# Tuning a nanobody against a DUF1491 family protein from Hirschia

A tyrosine on a β-strand is the landmark of this site on the target, a DUF1491 family protein from Hirschia. Around it, small hydrophobic side chains mix with charged ones across strands, loops and helices. The binder was a 121-residue nanobody (VHH).

Target sequence: MSFAVETKLWVDALVRRASIGGAYSLVERVGDEKRGDVVIKTRRPNGDVSLIGRAFSPNEEIVFQFIRPENPIMTEAEADAYLTKRISYDADIWIVEIADKEGRHFLEERILPIIENDPFR

Starting nanobody: QVQLVESGGGLVQAGGSLRLSCAASGFHIGTGAGWWYRQAPGKEREWVAAIFPDSSVPWYADSVKGRFTISRDNAKNTVYLQMNSLKPEDTAVYYCNVREYHGGYPKNQYWGQGTQVTVSA

Co-folded model of the target and the binder:
């Protein structure tokens, strides 16, 4: 799956959109400019982090999902562990951080719902 | 030449205090954000605190909130971390990071080399 534009242009648009919305954003890791995948790290004022990545979509639609949908709130250490492992499998990924008082991600694409209250306890 | 240099680390007993400094040279911290991270031996890095250029309200990880205070002095080109009520679990190398929150590759952030903080029981 690829974005309608080169990944760098898509990332630049996200960062600009987040800034206009009042968030602080930066490219933590530069990936492949044309076709790199992306992971978005959101950060709240207490240090809570969430990771959002692309989900499989059978119709070529760009869809996102929380990396840990049953418990999307992570510590920095948990997020870094995931990202380190993710980079070891795909060195071309971008990592974009968005620090926002409300934890917003500023994505315009569809995001799959989170999973609450795991029924298989 | 561009660098961030942390200082003020050392050995202190539990309950004690230390003040870390992060002095920038070769660039101005100006509109950048100051961040502190820490990493204990054999562990992944942990985010500690952030101070933004336009905000009077710094952000803190839950593990340090109420005990640590981040501040900045743009005239001295320096970011500070006041650490009070120190605990053995605060033992780590502390790293300063300065980030720009819009555009700019590859000059989005700068890292220091770290300063050791050791808190004995």
């Amino acid at each position: 799956m690829s974005f309608a534009v080169e990944t760098k242009l898509w990332v630049d648009a996200l960062v600009r959109r987040a800034s206009i919305g009042g968030a602080y954003s930066l490219v933590e890791r530069v990936g492949d400019e044309k076709r790199g995948d992306v992971v978005i790290k959101t950060r709240r004022p207490n240090g809570d982090v969430s990771l959002i990545g692309r989900a499989f979509s059978p119709n070529e639609e760009i869809v996102f999902q929380f990396i840990r949908p049953e418990n999307p709130i992570m510590t920095e250490a948990e997020a870094d562990a995931y990202l380190t492992k993710r980079i070891s499998y795909d060195a071309d990924i971008w990592i974009v951080e968005i620090a926002d008082k409300e934890g917003r991600h500023f994505l315009e694409e569809r995001i799959l719902p989170i999973i609450e209250n795991d029924p298989f306890r | 030449q561009v660098q961030l240099v942390e200082s003020g680390g050392g050995l202190v007993q539990a309950g004690g205090s230390l003040r870390l400094s992060c002095a920038a040279s070769g660039f101005h911290i100006g509109t950048g954000a100051g961040w502190w991270y820490r990493q204990a031996p054999g562990k992944e890095r942990e985010w500690v605190a952030a101070i933004f250029p336009d905000s009077s309200v710094p952000w803190y990880a839950d593990s340090v909130k109420g005990r640590f205070t981040i501040s900045r002095d743009n005239a001295k080109n320096t970011v500070y971390l006041q650490m009070n009520s120190l605990k053995p679990e605060d033992t780590a190398v502390y790293y300063c990071n300065v980030r720009e929150y819009h555009g700019g590759y590859p000059k989005n952030q700068y890292w220091g080399q770290g300063t050791q903080v050791t808190v004995s029981a």

Every structure and binding effect described here was predicted by computation, not measured. Numbering is sequential along each chain and follows no antibody scheme.

In the starting model, the nanobody's CDR2 gathered around that tyrosine, target Y24, while CDR3 lay against target Y24, S25, L26 and E97. The framework took part too, meeting a loop around target N46 and a helix bearing E76 and D80. Each candidate carried one substitution and was compared with the running best, initially the starting nanobody.

## Candidate 1: F52D

Binder F52, in CDR2, packed against target Y24 and A99. Replacing it with aspartate was predicted to weaken binding.

No reliable pose emerged, so the new contacts were unknown. A short, charged side chain is probably a poor cover for a tyrosine ring and an alanine methyl group.

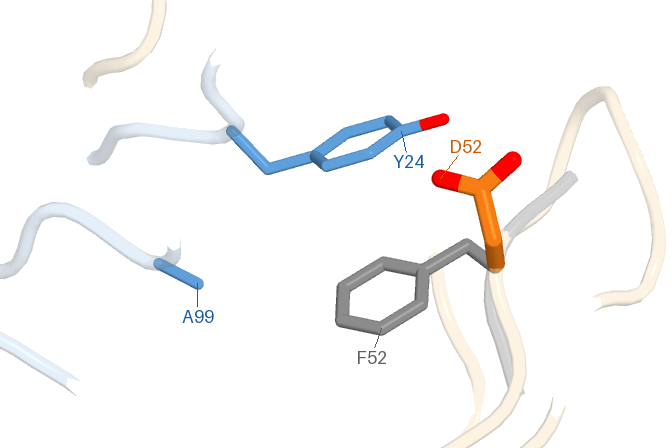
F52D near target Y24 and A99, with the old side chain in gray, the new one in orange and target residues in blue. Throughout, dashed lines are the polar contacts of just the one model drawn; the text counts only contacts that most of the models share.

## Candidate 2: D54F

Also in CDR2, binder D54 hydrogen-bonded to target Y24 and rested against it. The predicted effect of phenylalanine here was negative.

The complex could not be modelled with confidence. Phenylalanine cannot make that side-chain hydrogen bond, and its hydrophobic ring may have suited the position poorly.

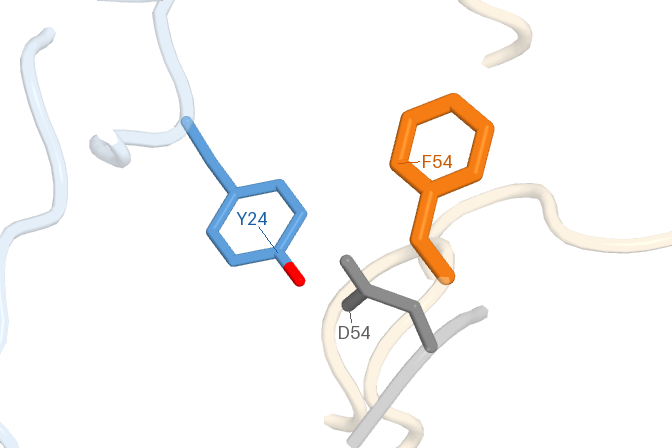
D54F beside target Y24.

## Candidate 3: W59Q

Binder W59, in CDR2, spread across target R43, R44, P45, A99, D100 and K101. Swapping it for glutamine was expected to reduce affinity.

The variant's placement was uncertain. An indole offers a broad, flat face to proline, alanine and the aliphatic stems of charged residues, which a slender amide probably could not match.

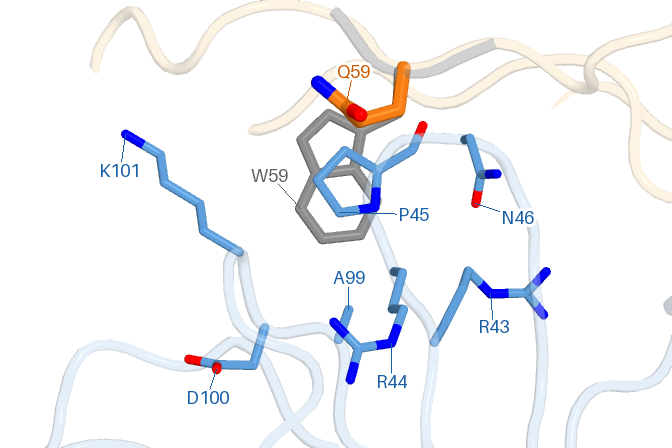
W59Q among target R43, R44, P45, A99, D100 and K101.

## Candidate 4: H102E

Binder H102, in CDR3, had no persistent contact with the target. Glutamate in its place was predicted to be deleterious.

There was no trustworthy pose to inspect, and the original contacts did not explain the loss.

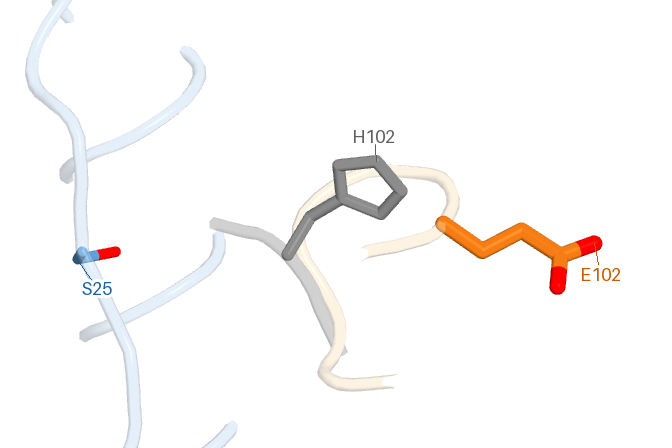
H102E near target S25.

## Candidate 5: W59R

This substitution put arginine in place of the CDR2 tryptophan covering target R43 to P45 and A99 to K101. Binding was predicted to weaken.

The model did not settle on a dependable arrangement. As with glutamine, losing the broad ring was the likely problem, and a positive charge near target R43, R44 and K101 may have added to it.

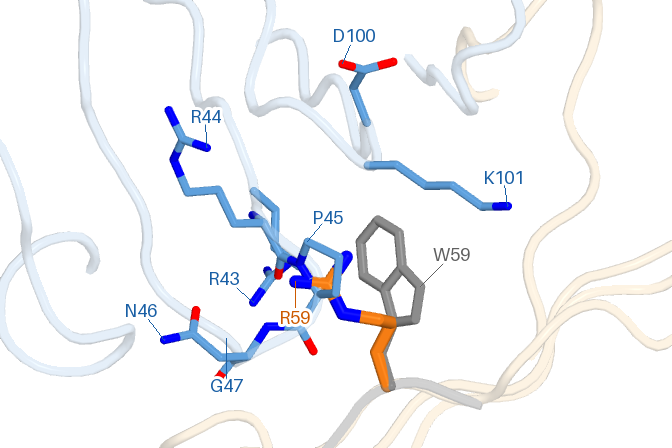
W59R with target R43, R44, P45, D100 and K101.

## Candidate 6: P53L

Binder P53, in CDR2, sat against target Y24. For leucine, the predicted effect was negative.

Its contacts could not be assigned reliably. Proline restricts the backbone, so it may have held CDR2 in a shape that a more flexible residue could not maintain.

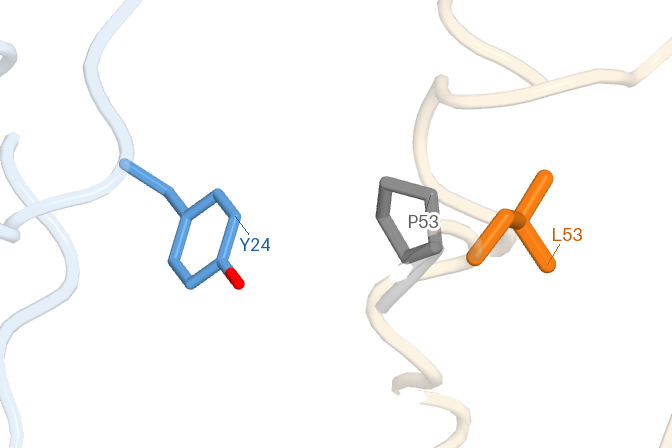
P53L next to target Y24.

## Candidate 7: R99F

In CDR3, binder R99 leaned on target L26 and formed a salt bridge with E97. Phenylalanine was expected to lower affinity.

No convincing pose was found. A ring could in principle pack on leucine, but it offers nothing to the neighboring acidic residues, a plausible reason for the loss.

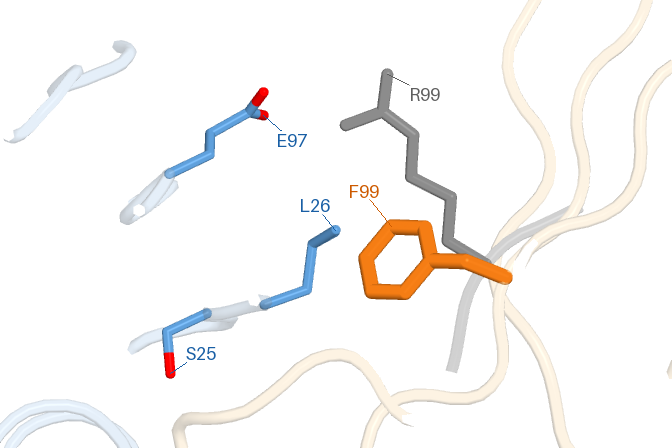
R99F near target S25, L26 and E97.

## Candidate 8: P106L

Binder P106, in CDR3, made no steady contact with the target. Leucine here was predicted to strengthen binding, and the candidate became the running best.

The pose shifted. Binder L106 packed on target E28, and both L106 and G104 formed backbone-to-backbone hydrogen bonds with target V27. Meanwhile, binder W35 left target E97, and framework R45 lost its salt bridge with target E28 but also moved away from the like-charged K41.

Proline has no backbone NH to donate, so replacing it plausibly let CDR3 pair with the target strand. The gain may have owed as much to removing proline as to adding leucine.

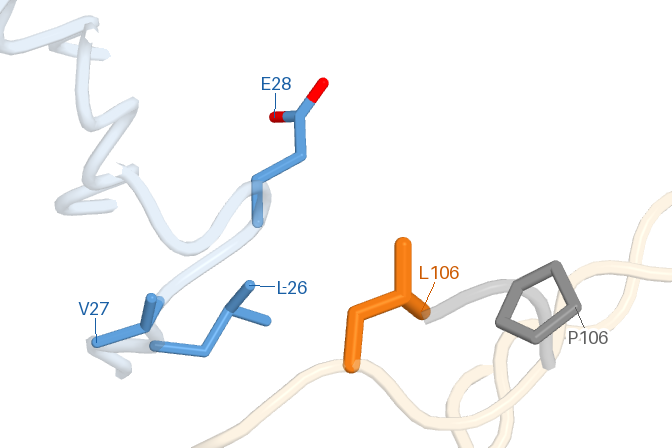
P106L alongside target L26, V27 and E28.

## Candidate 9: F52D

With L106 in place, binder F52 still packed on target Y24 and A99. On this background, aspartate was predicted to be strongly deleterious.

Once more the pose was unresolved. The new CDR3 contacts apparently could not make up for losing the aromatic ring in CDR2.

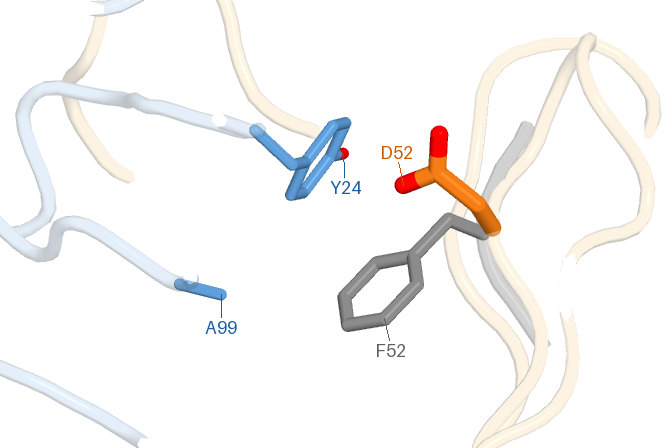
F52D with target Y24 and A99.

## Candidate 10: F52W

The same phenylalanine, lying on target Y24 and A99, was changed to tryptophan. The predicted effect was neutral, and the running best kept F52.

W52 retained both partners. Binder D54 and S56 gained hydrogen bonds to target Y24, and S56 also packed against it, without a net benefit. Together with the aspartate results, this suggested that either large ring could supply the surface needed here.

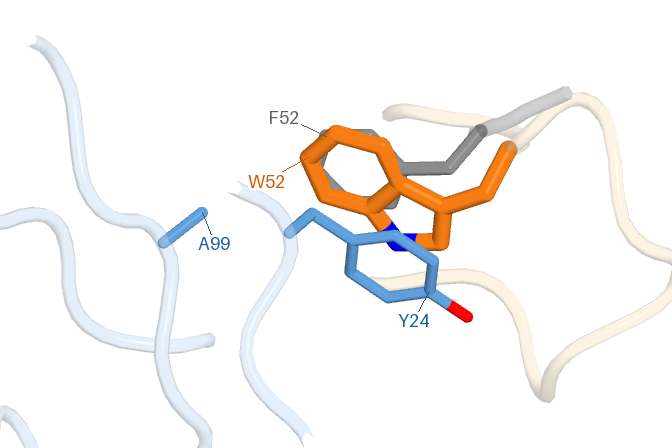
F52W against target Y24 and A99.

## Candidate 11: D54R

In the running best, binder D54 no longer touched the target consistently. Reversing its charge with arginine was expected to enhance affinity, and the substitution was carried forward alongside P106L.

R54 made no steady contact either. Elsewhere, binder P53 gained packing on target L26, W59 reached target Y24, and Y101 hydrogen-bonded to target E28. Binder R99 lost its salt bridge with target E97, along with an unfavorable approach to R43.

The benefit therefore looked indirect, perhaps from a resettled CDR2 or better attraction to a target rich in acidic residues. Phenylalanine had been tried in the earlier pose, so the two results were not directly comparable.

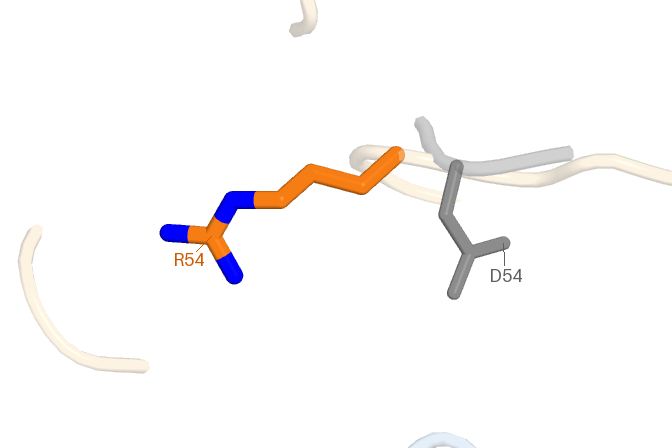
Close-up of D54R in the binder.

## Candidate 12: V57E

Binder V57, in CDR2, only grazed target Y24. Glutamate was predicted to leave binding about unchanged and was not adopted.

E57 brushed target K101, while binder S55 stopped packing on target Y24. The position seemed too peripheral to matter much.

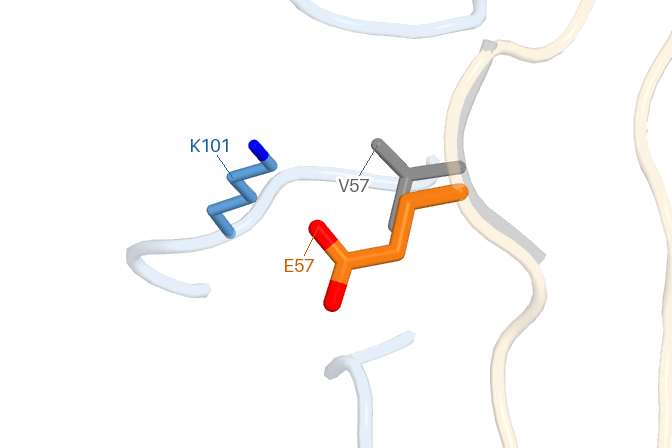
V57E near target K101.

## Candidate 13: G104P

Binder G104, in CDR3, held a backbone hydrogen bond with target V27. The predicted effect of proline was positive, making this the new running best.

P104 kept that bond and added packing against V15 on a target helix. Proline can still accept a hydrogen bond through its carbonyl, and its ring probably stiffened the loop while supplying nonpolar surface that glycine lacked. The contrast with binder position 106 suggested that proline's value depends on what the local backbone has to do.

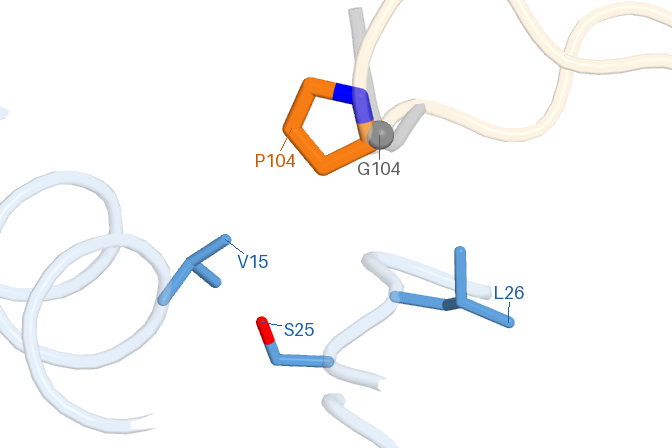
G104P with target V15, S25 and L26.

## Candidate 14: Y101V

In CDR3, binder Y101 packed on target L26 and E28 and hydrogen-bonded to E28. Valine was predicted to weaken binding.

V101 made only glancing contact with target Y24 and L26. Binder P53 slid from target L26 to Y24, and S55 lost its hydrogen bond and packing with Y24. Binder R99 regained its salt bridge with target E97, but that did not compensate. Valine probably lacked both the reach and the polar tip to engage E28.

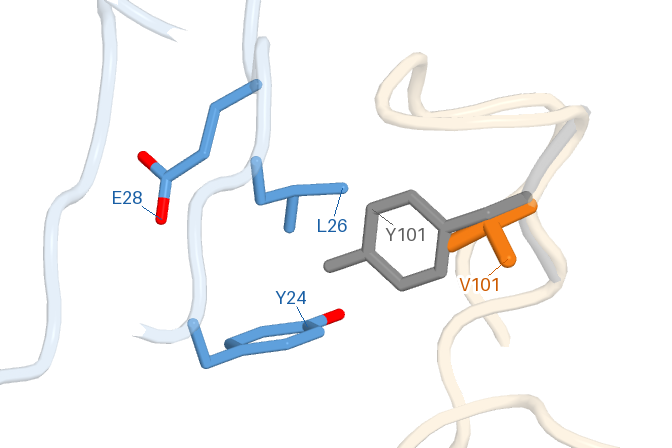
Y101V near target Y24, L26 and E28.

## Candidate 15: W35Q

Binder W35, in CDR1, rested on target R43. Glutamine was predicted to be neutral, so W35 stayed.

Q35 had no lasting contact. Binder Y60 gained a backbone hydrogen bond with target P45, and R99 paired with target E97 while approaching the like-charged K41. Binder P53 lost its packing on target L26, as did S55 and W59 on Y24. These changes may have cancelled out, leaving this tryptophan more dispensable than W59.

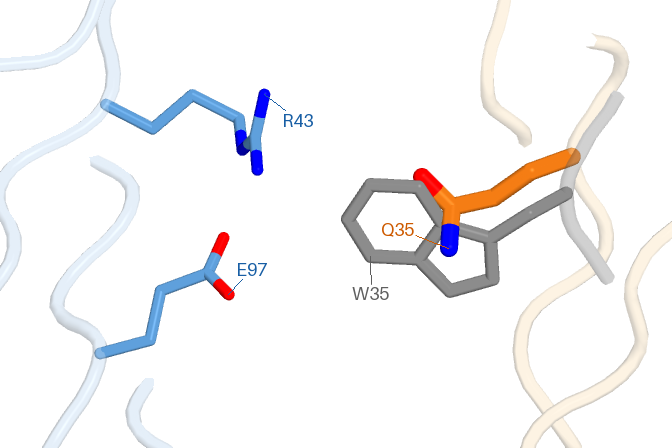
W35Q with target R43 and E97.

## Candidate 16: V57E

Glutamate was tried at this CDR2 position with P104 now present and binder V57 making no stable contact. No appreciable change in affinity was expected, and the running best stood.

This time E57 formed a salt bridge with target K101. Ion pairs at an interface's edge often yield little because water solvates both partners well, which may have applied here.

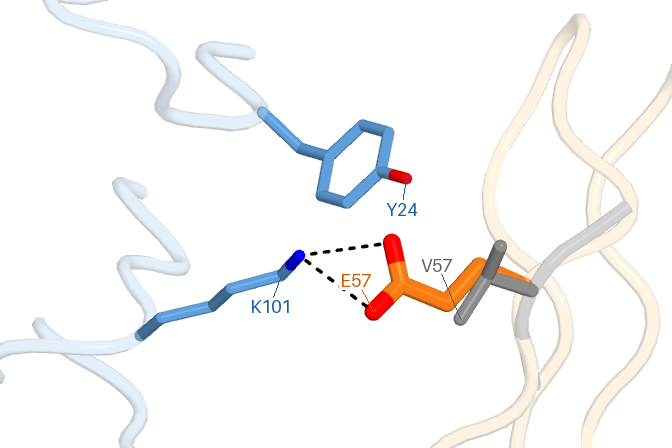
V57E with target Y24 and K101.

## Candidate 17: P53A

Binder P53 now packed against target L26. Trimming it to alanine was predicted to be deleterious.

A53 had no steady contact with the target. Since the larger leucine had also fared worse, proline's particular shape and backbone restraint seemed more important than size alone.

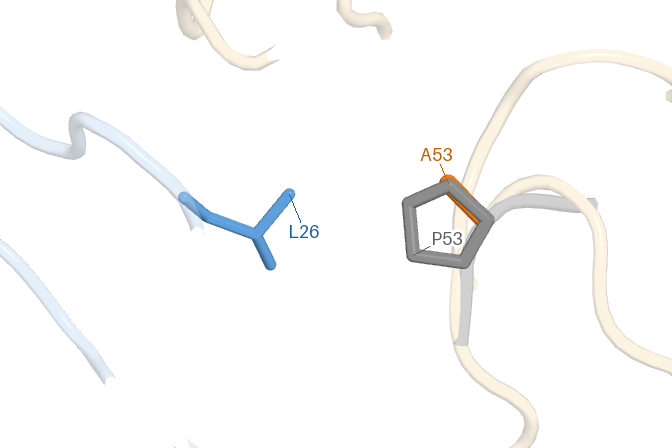
P53A beside target L26.

## Candidate 18: Y101I

Isoleucine replaced the CDR3 tyrosine that lay on target L26 and E28 and hydrogen-bonded to the latter. The predicted effect was negative.

I101 packed on L26 but lost E28. As with valine, binder P53 moved to target Y24, S55 let go of Y24, and R99 paired with target E97. Restoring the leucine contact was apparently insufficient, though neither variant separated the role of tyrosine's ring from that of its hydroxyl.

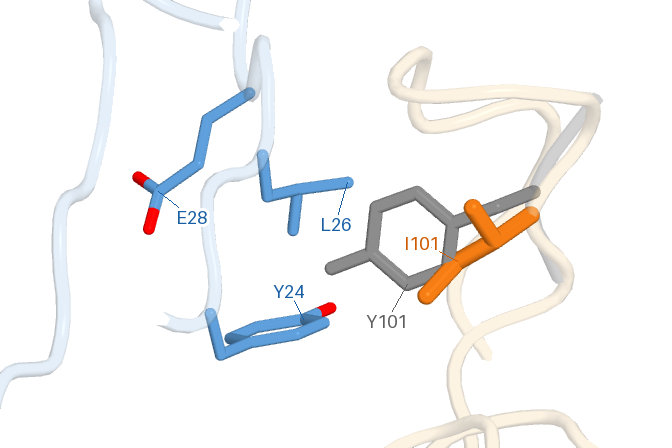
Y101I near target Y24, L26 and E28.

## The final design

The overall best was candidate 13, combining P106L, D54R and G104P. It was predicted to bind far more strongly than the starting nanobody, and its interface was modelled with confidence.

Final sequence: QVQLVESGGGLVQAGGSLRLSCAASGFHIGTGAGWWYRQAPGKEREWVAAIFPRSSVPWYADSVKGRFTISRDNAKNTVYLQMNSLKPEDTAVYYCNVREYHGPYLKNQYWGQGTQVTVSA

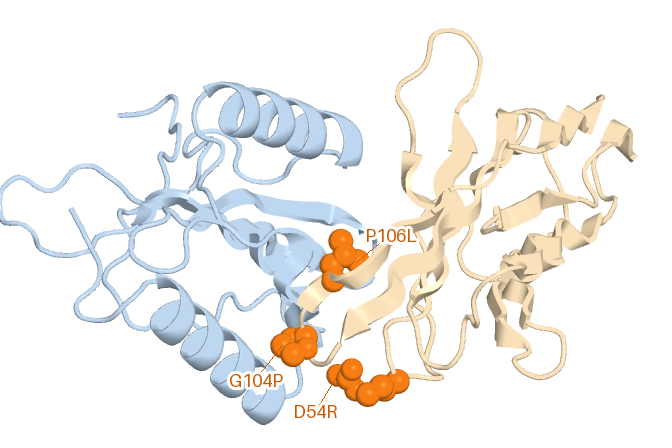
The final complex, with the target in pale blue, the binder in pale orange and side chains that differ from the start as orange spheres.

## What this target wants from a binder

The predictions favored a binder that follows the target strand from Y24 to E28. At the Y24 end, that meant an aromatic at binder position 52, proline at 53 against target L26, and tryptophan at 59 spanning target Y24, R43 to P45, A99 and D100. Arginine was preferred to aspartate at binder position 54, despite having no direct partner.

In CDR3, they favored arginine at 99 and tyrosine at 101, both engaging target E28 in the final model. Proline at 104 covered target V15, and leucine at 106 joined it in backbone bonding to target V27. Binder Y105 contacted target D12, V27, V30 and W94, while the framework held the N46 loop and the T75 to D80 region, but those binder positions went untested.

The predictions argued against replacing the rings at binder positions 52 and 59 with polar side chains, exchanging P53, or putting branched aliphatics at 101. Phenylalanine at 54 or 99, glutamate at 102 and proline at 106 were also disfavored. Binder positions 35 and 57 tolerated the substitutions tried, and an extra salt bridge at the rim brought no predicted gain.